Client: My target is an anti-sigma factor antagonist from Acidobacteriota: MELEIKKERIEKVTVLKIKGAINAHTVNEFEKTLEQCVENREYYLLIDCKELDYISSAGLGALMGVIEKIKSNNGDIKLCNTSNSVYRVFDILGFTELFEIFNSLEEGLKAFKKNG

The starting design is a 65-residue minibinder: MPSPNALSPEEQRRYARDMIRFFKSQGISEEKGADLLRRFLFEEGAEGAEEVLEEAIARLREALA

How does it sit on the target?

Consultant: All structures and outcomes here are computed; no binder has been made or measured. In the binder's first helix, Tyr15, Met19 and Phe22 cover a patch formed by target Ala58, Gly61, Met64, Ile67 and Phe95. In the second, Leu36, Arg39, Phe40 and Glu43 lie along the target's stretch from Asp91 to Leu98. Binder Arg14 and Lys32 form salt bridges with target Glu31 and Glu97, while binder loop residues Asn5 and Glu44 hydrogen-bond to target Tyr54 and Ser57.

Client: Binder Phe40 rests against target Ser57 and Phe95. Is it correct to say that the Phe40Leu variant outperforms the starting design?

Consultant: No, it is predicted to underperform, so the start remains our reference, the best design so far. The variant has no reliable pose to inspect. Perhaps this interface, as it stands, cannot spare the ring's broad surface.

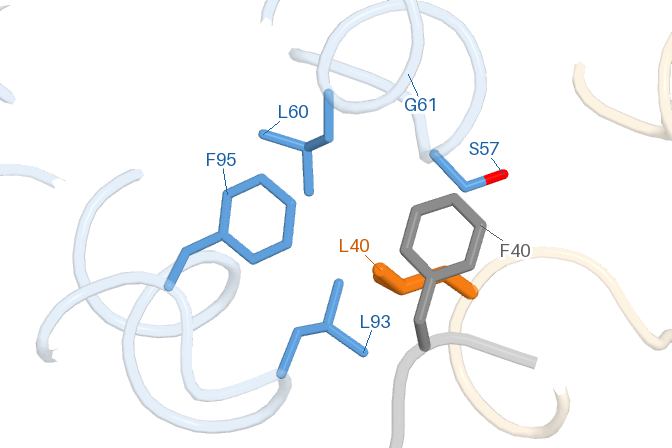
Phe40Leu beside target Ser57, Leu60 and Phe95, with the old side chain gray, the new one orange and target residues blue. Only one of the repeated predictions is pictured each time, with dashes for its possible hydrogen bonds; a bond that most other predictions lack is treated as absent in the text.

Client: Should I prioritize Phe40Thr, replacing that same ring?

Consultant: No, deprioritize it; predicted binding falls. Its placement is also uncertain. Threonine is small and partly polar, and probably covers the greasy surface around target Phe95 poorly.

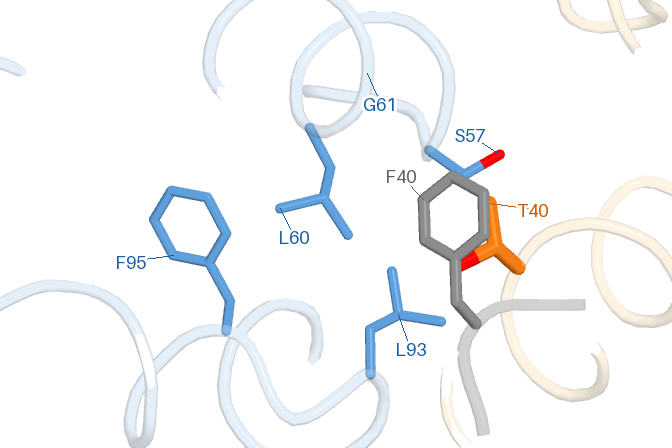
Phe40Thr beside target Ser57, Leu60 and Phe95.

Client: Binder Phe22, in the first helix, touches target Met64 and Ile67. Briefly: Phe22Glu and binding?

Consultant: Impairs it, in the prediction. No dependable arrangement emerges, but a charge that gives up water to face nonpolar side chains would likely be costly.

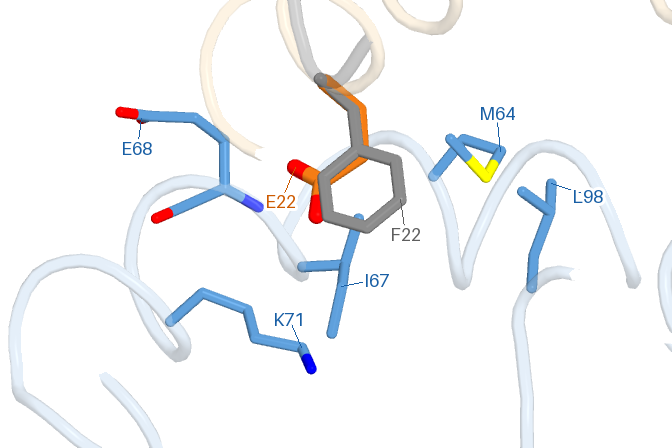
Phe22Glu, overlaid on the earlier design's pose, near target Met64, Ile67 and Glu68.

Client: Binder Ser25, further along that helix, only grazes target Glu68. What does Ser25Leu do to affinity?

Consultant: It leaves predicted affinity about where it is, so the reference stays. Leucine lies against target Glu68 and Lys71, while binder Phe40 loses contact with target Phe95. The gain and loss may cancel.

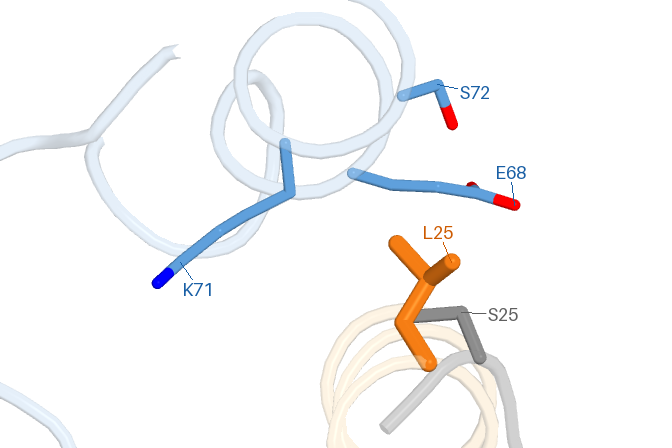
Ser25Leu beside target Glu68, Lys71 and Ser72.

Client: Binder Arg39 hydrogen-bonds to the backbone of target Asp91 and Ile92, leans on Leu93 and pairs with Glu97. Will the target be bound less tightly after Arg39Tyr?

Consultant: Yes, less tightly as modelled, and without a trustworthy pose. Tyrosine presumably cannot replace arginine's positive charge and multiple hydrogen-bond donors.

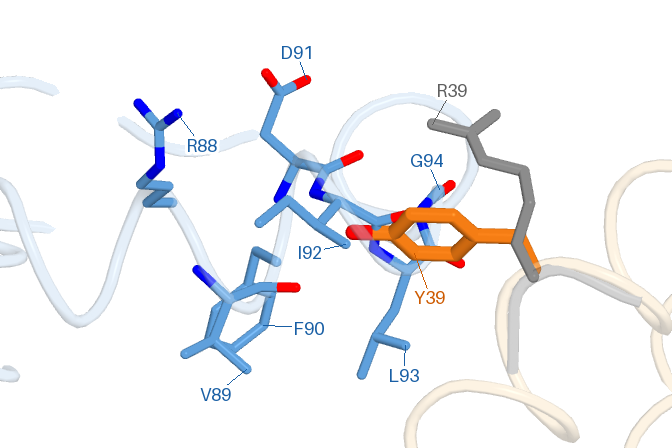
Arg39Tyr, overlaid on the earlier design's pose, near target Asp91, Ile92 and Leu93.

Client: Back at binder Phe22, on target Met64 and Ile67, how does Phe22Trp look for binding?

Consultant: Poor; computed binding deteriorates, and where the binder sits is unclear. Since glutamate also loses, I infer that this site favors both hydrophobicity and something near phenylalanine's size.

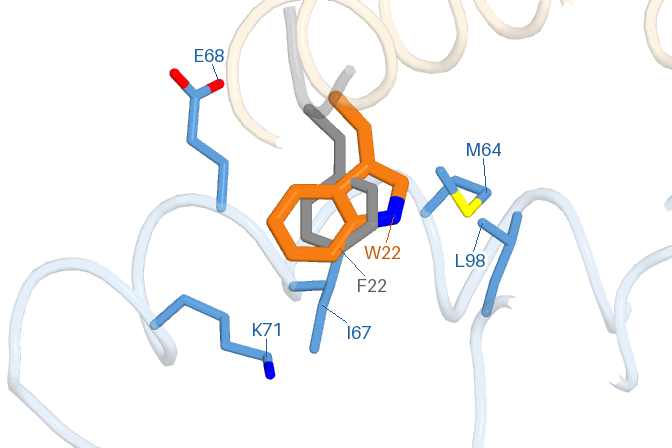
Phe22Trp beside target Met64, Ile67 and Leu98.

Client: Binder Glu11, in the first helix, has no lasting contact with the target. Does the Glu11Gln variant outperform the reference?

Consultant: It is predicted to, and becomes the new reference. Glutamine just brushes target Ala24 and Val27, while binder Arg39 loses its hydrogen bonds to the backbone of target Asp91 and Ile92. Those contacts do not explain the gain; removing a negative charge near a nonpolar patch might.

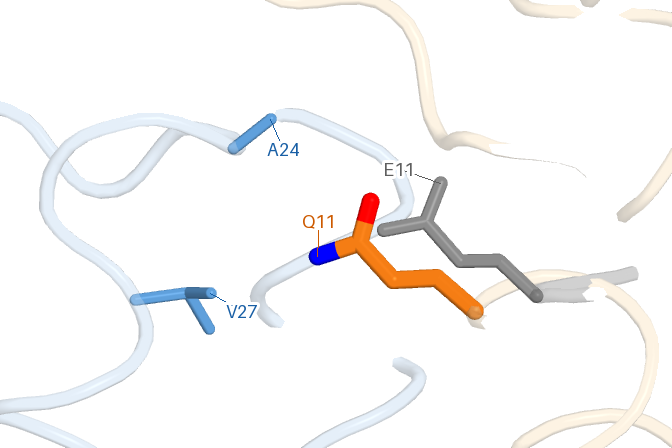
Glu11Gln beside target Ala24 and Val27.

Client: Binder Glu44, in a loop, now contacts target Ser56 and Ser57, hydrogen-bonding to the latter's backbone. Should I prioritize Glu44Ser?

Consultant: Yes; predicted binding rises, and the mutation is carried forward. Serine hardly reaches target Ser57, and binder Phe40 comes away from target Phe95, so added contact is not the explanation. Possibly the long glutamate fits awkwardly here.

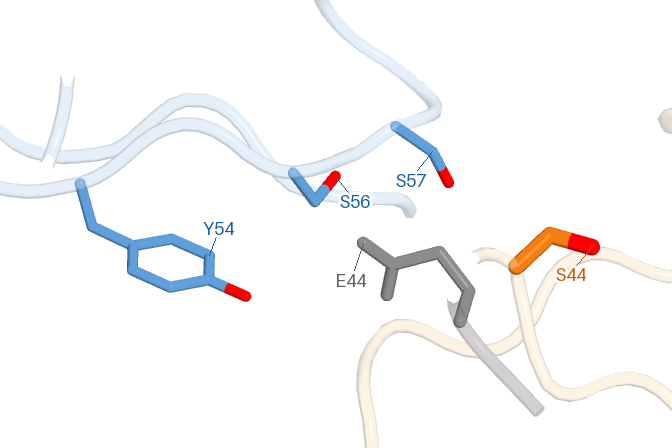
Glu44Ser beside target Tyr54, Ser56 and Ser57.

Client: Binder Asp18, in the first helix, lies on target Met64 and Gly65. Binder Glu43 touches target Leu93, and binder Ser44 skims target Ser57. Briefly: Asp18Tyr, Glu43Phe and Ser44Asp together, and binding?

Consultant: They improve it in the prediction, and all three enter the reference. Tyr18 keeps the same partners, Phe43 spreads across target Ser57, Val89, Ile92 and Leu93, and Asp44 hydrogen-bonds to both backbone and side chain of target Ser57. The backbone of binder Pro4 also gains a hydrogen bond to target His25. A ring plausibly suits that hydrophobic cluster, and a short acid the serine, but no single mutation can take the credit.

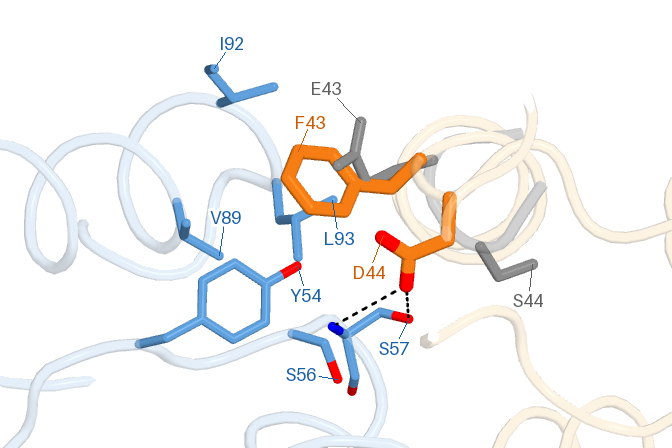
Glu43Phe and Ser44Asp beside target Ser57, Val89, Ile92 and Leu93.

Client: In this reference, binder Phe40 contacts target Ser57, Leu60, Gly61 and Phe95. What does Phe40Leu do to affinity here?

Consultant: It raises predicted affinity and is kept. Leucine retains just target Leu60 and Phe95. The same mutation loses in the starting design, so its surroundings matter. Perhaps, with binder Phe43 supplying a ring one helical turn away, a smaller residue now fits better, though the other intervening mutations could also contribute.

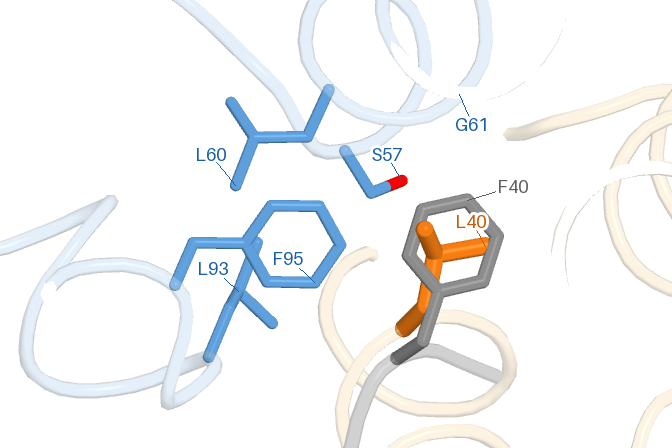
Phe40Leu beside target Leu60, Gly61 and Phe95.

Client: Binder Leu7, in the opening loop, sits on target Ala58. Will the target be bound less tightly after Leu7Met?

Consultant: Yes, weaker binding is expected, so leucine stays. Methionine still touches target Ala58, and binder Arg14, Tyr15 and Leu40 gain contacts with target Asn28, Val27 and Ser57, respectively. That leaves the decline unexplained, although holding a more flexible side chain still may carry a cost.

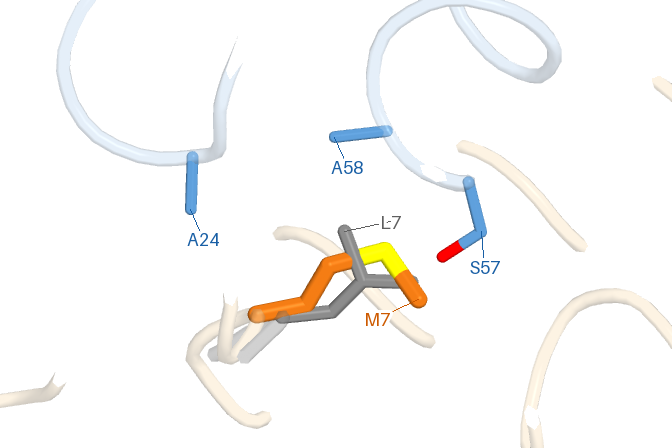
Leu7Met beside target Ala24, Ser57 and Ala58.

Client: Binder Ser3, in the same loop, makes only glancing contact with target His25. How does Ser3Asn look?

Consultant: Unremarkable, with modelled binding essentially unchanged, and it is not adopted. Asparagine meets target His25 just as lightly, suggesting that neither side chain contributes much.

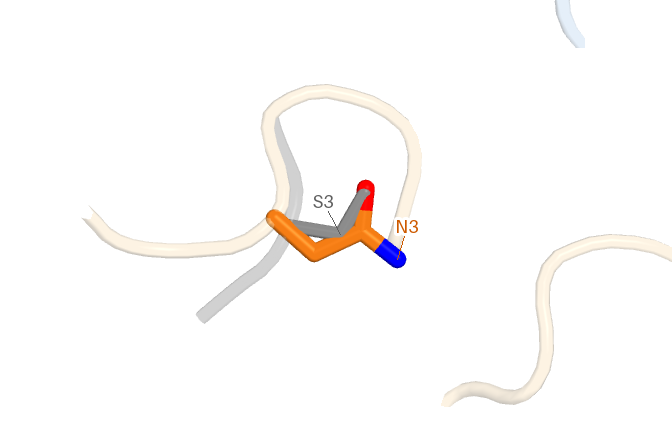
Ser3Asn, with no target residue near enough to be drawn.

Client: Binder Met1 has no stable partner, Ser3 grazes target His25, and binder Leu36 rests on target Gly94. Does combining Met1Asn, Ser3Asn and Leu36Phe outperform the reference?

Consultant: No, predicted performance is on par, and none is kept. The asparagines add no contacts. Phe36 reaches target Glu97 and Leu98 as well as Gly94, and the backbone of binder Leu40 gains a hydrogen bond to target Ser57. The extra contact brings no evident net benefit, though the mutations could mask one another.

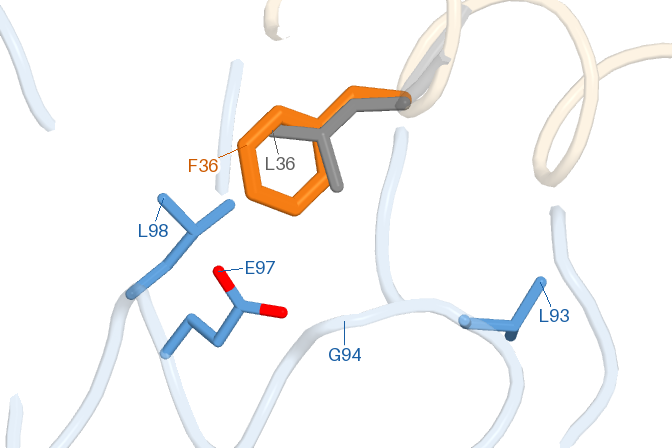
Leu36Phe beside target Gly94, Glu97 and Leu98.

Client: Binder Lys32, in the second helix, forms a salt bridge with target Glu97. Should I prioritize Lys32Arg?

Consultant: No particular reason to; computed binding is about the same, and lysine stays. Arginine preserves the bridge, so either positive side chain seems to serve.

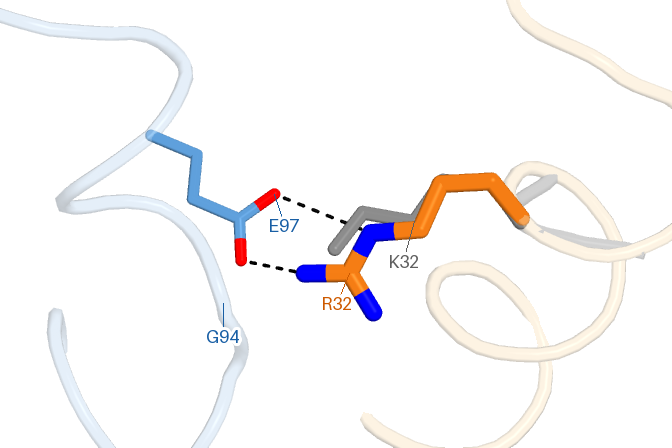
Lys32Arg beside target Gly94 and Glu97.

Client: Binder Gln11 now hydrogen-bonds to the backbone of target Ala24. Briefly: Gln11Phe and binding?

Consultant: Impairs it severely, by prediction. The hydrogen bond disappears and the ring scarcely meets target Val27 and Asn28, although binder Leu40 gains contact with target Ser57. Glutamine's side chain can donate a hydrogen bond, unlike phenylalanine or charged glutamate, which may be why it fares best.

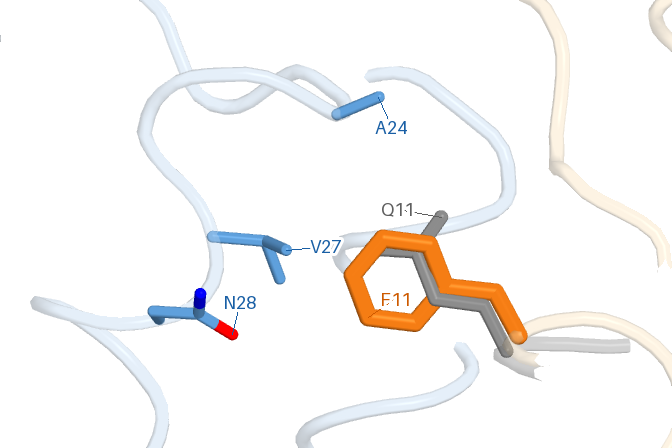
Gln11Phe beside target Ala24, Val27 and Asn28.

Client: Binder Met19, in the first helix, nestles against target Met64 and Phe95. What does Met19Arg do to affinity?

Consultant: It sharply reduces predicted affinity. Arginine keeps target Phe95 and hydrogen-bonds to the backbone of Leu93, but loses Met64. Binder Phe22 and Leu36 also lose target Glu68 and Gly94, respectively. Binder Arg21 gains a salt bridge to target Glu68 and binder Leu40 gains contacts with target Ser57, but these probably cannot repay placing a charge in a hydrophobic patch.

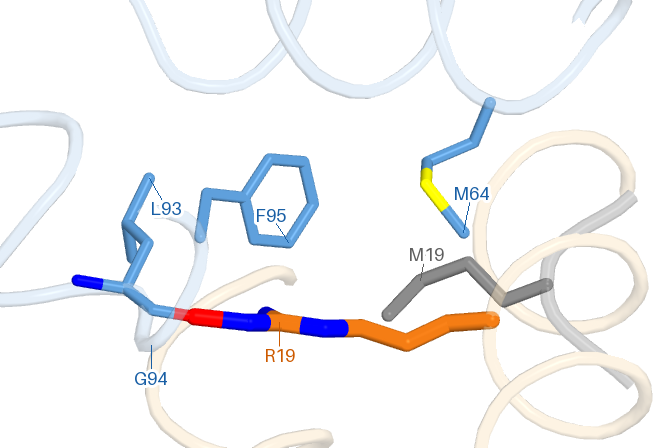
Met19Arg beside target Met64, Leu93 and Phe95.

Client: Which design is best overall?

Consultant: The one carrying Glu11Gln, Asp18Tyr, Phe40Leu, Glu43Phe and Glu44Asp relative to the start. It is predicted to bind far better, with a confidently modelled interface.

Its sequence is: MPSPNALSPEQQRRYARYMIRFFKSQGISEEKGADLLRRLLFFDGAEGAEEVLEEAIARLREALA

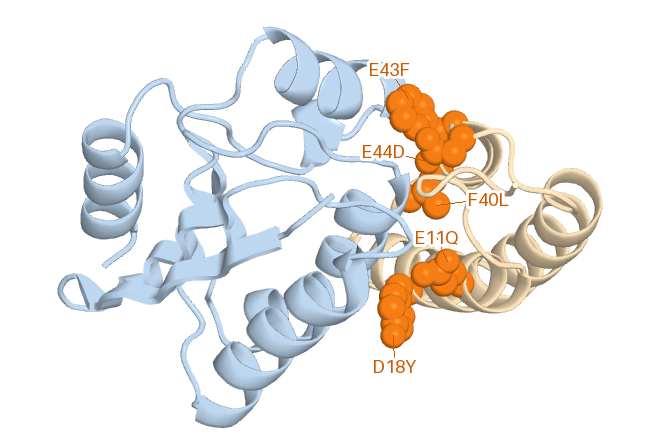
The whole final complex, with the target pale blue, the binder pale orange and side chains that differ from the start as orange spheres.

Client: What does this target want from a binder?

Consultant: The predictions favor a hydrophobic center, with binder Met19 and Phe22 covering target Met64, Ile67 and Phe95. Binder position 40 should be nonpolar too, its preferred size depending on context: phenylalanine at the start, leucine in the final design. Binder Tyr18, Phe43 and Asp44 are favored as a group, putting rings on target Met64 and the cluster around Leu93, and a short acid at Ser57.

Around that center, they favor binder Gln11 as a neutral hydrogen-bond donor to target Ala24, binder Leu7 on target Ala58, and binder Arg39 against the backbone of target Ile92. Either lysine or arginine at binder position 32 pairs with target Glu97.

They argue against the charged substitutions at binder positions 19 and 22, and against tryptophan at 22, phenylalanine at 11, tyrosine at 39 and methionine at 7. Threonine at 40 loses in the starting design, and extra bulk at 25 or 36 shows no clear benefit, so added contact alone is a poor guide to predicted binding.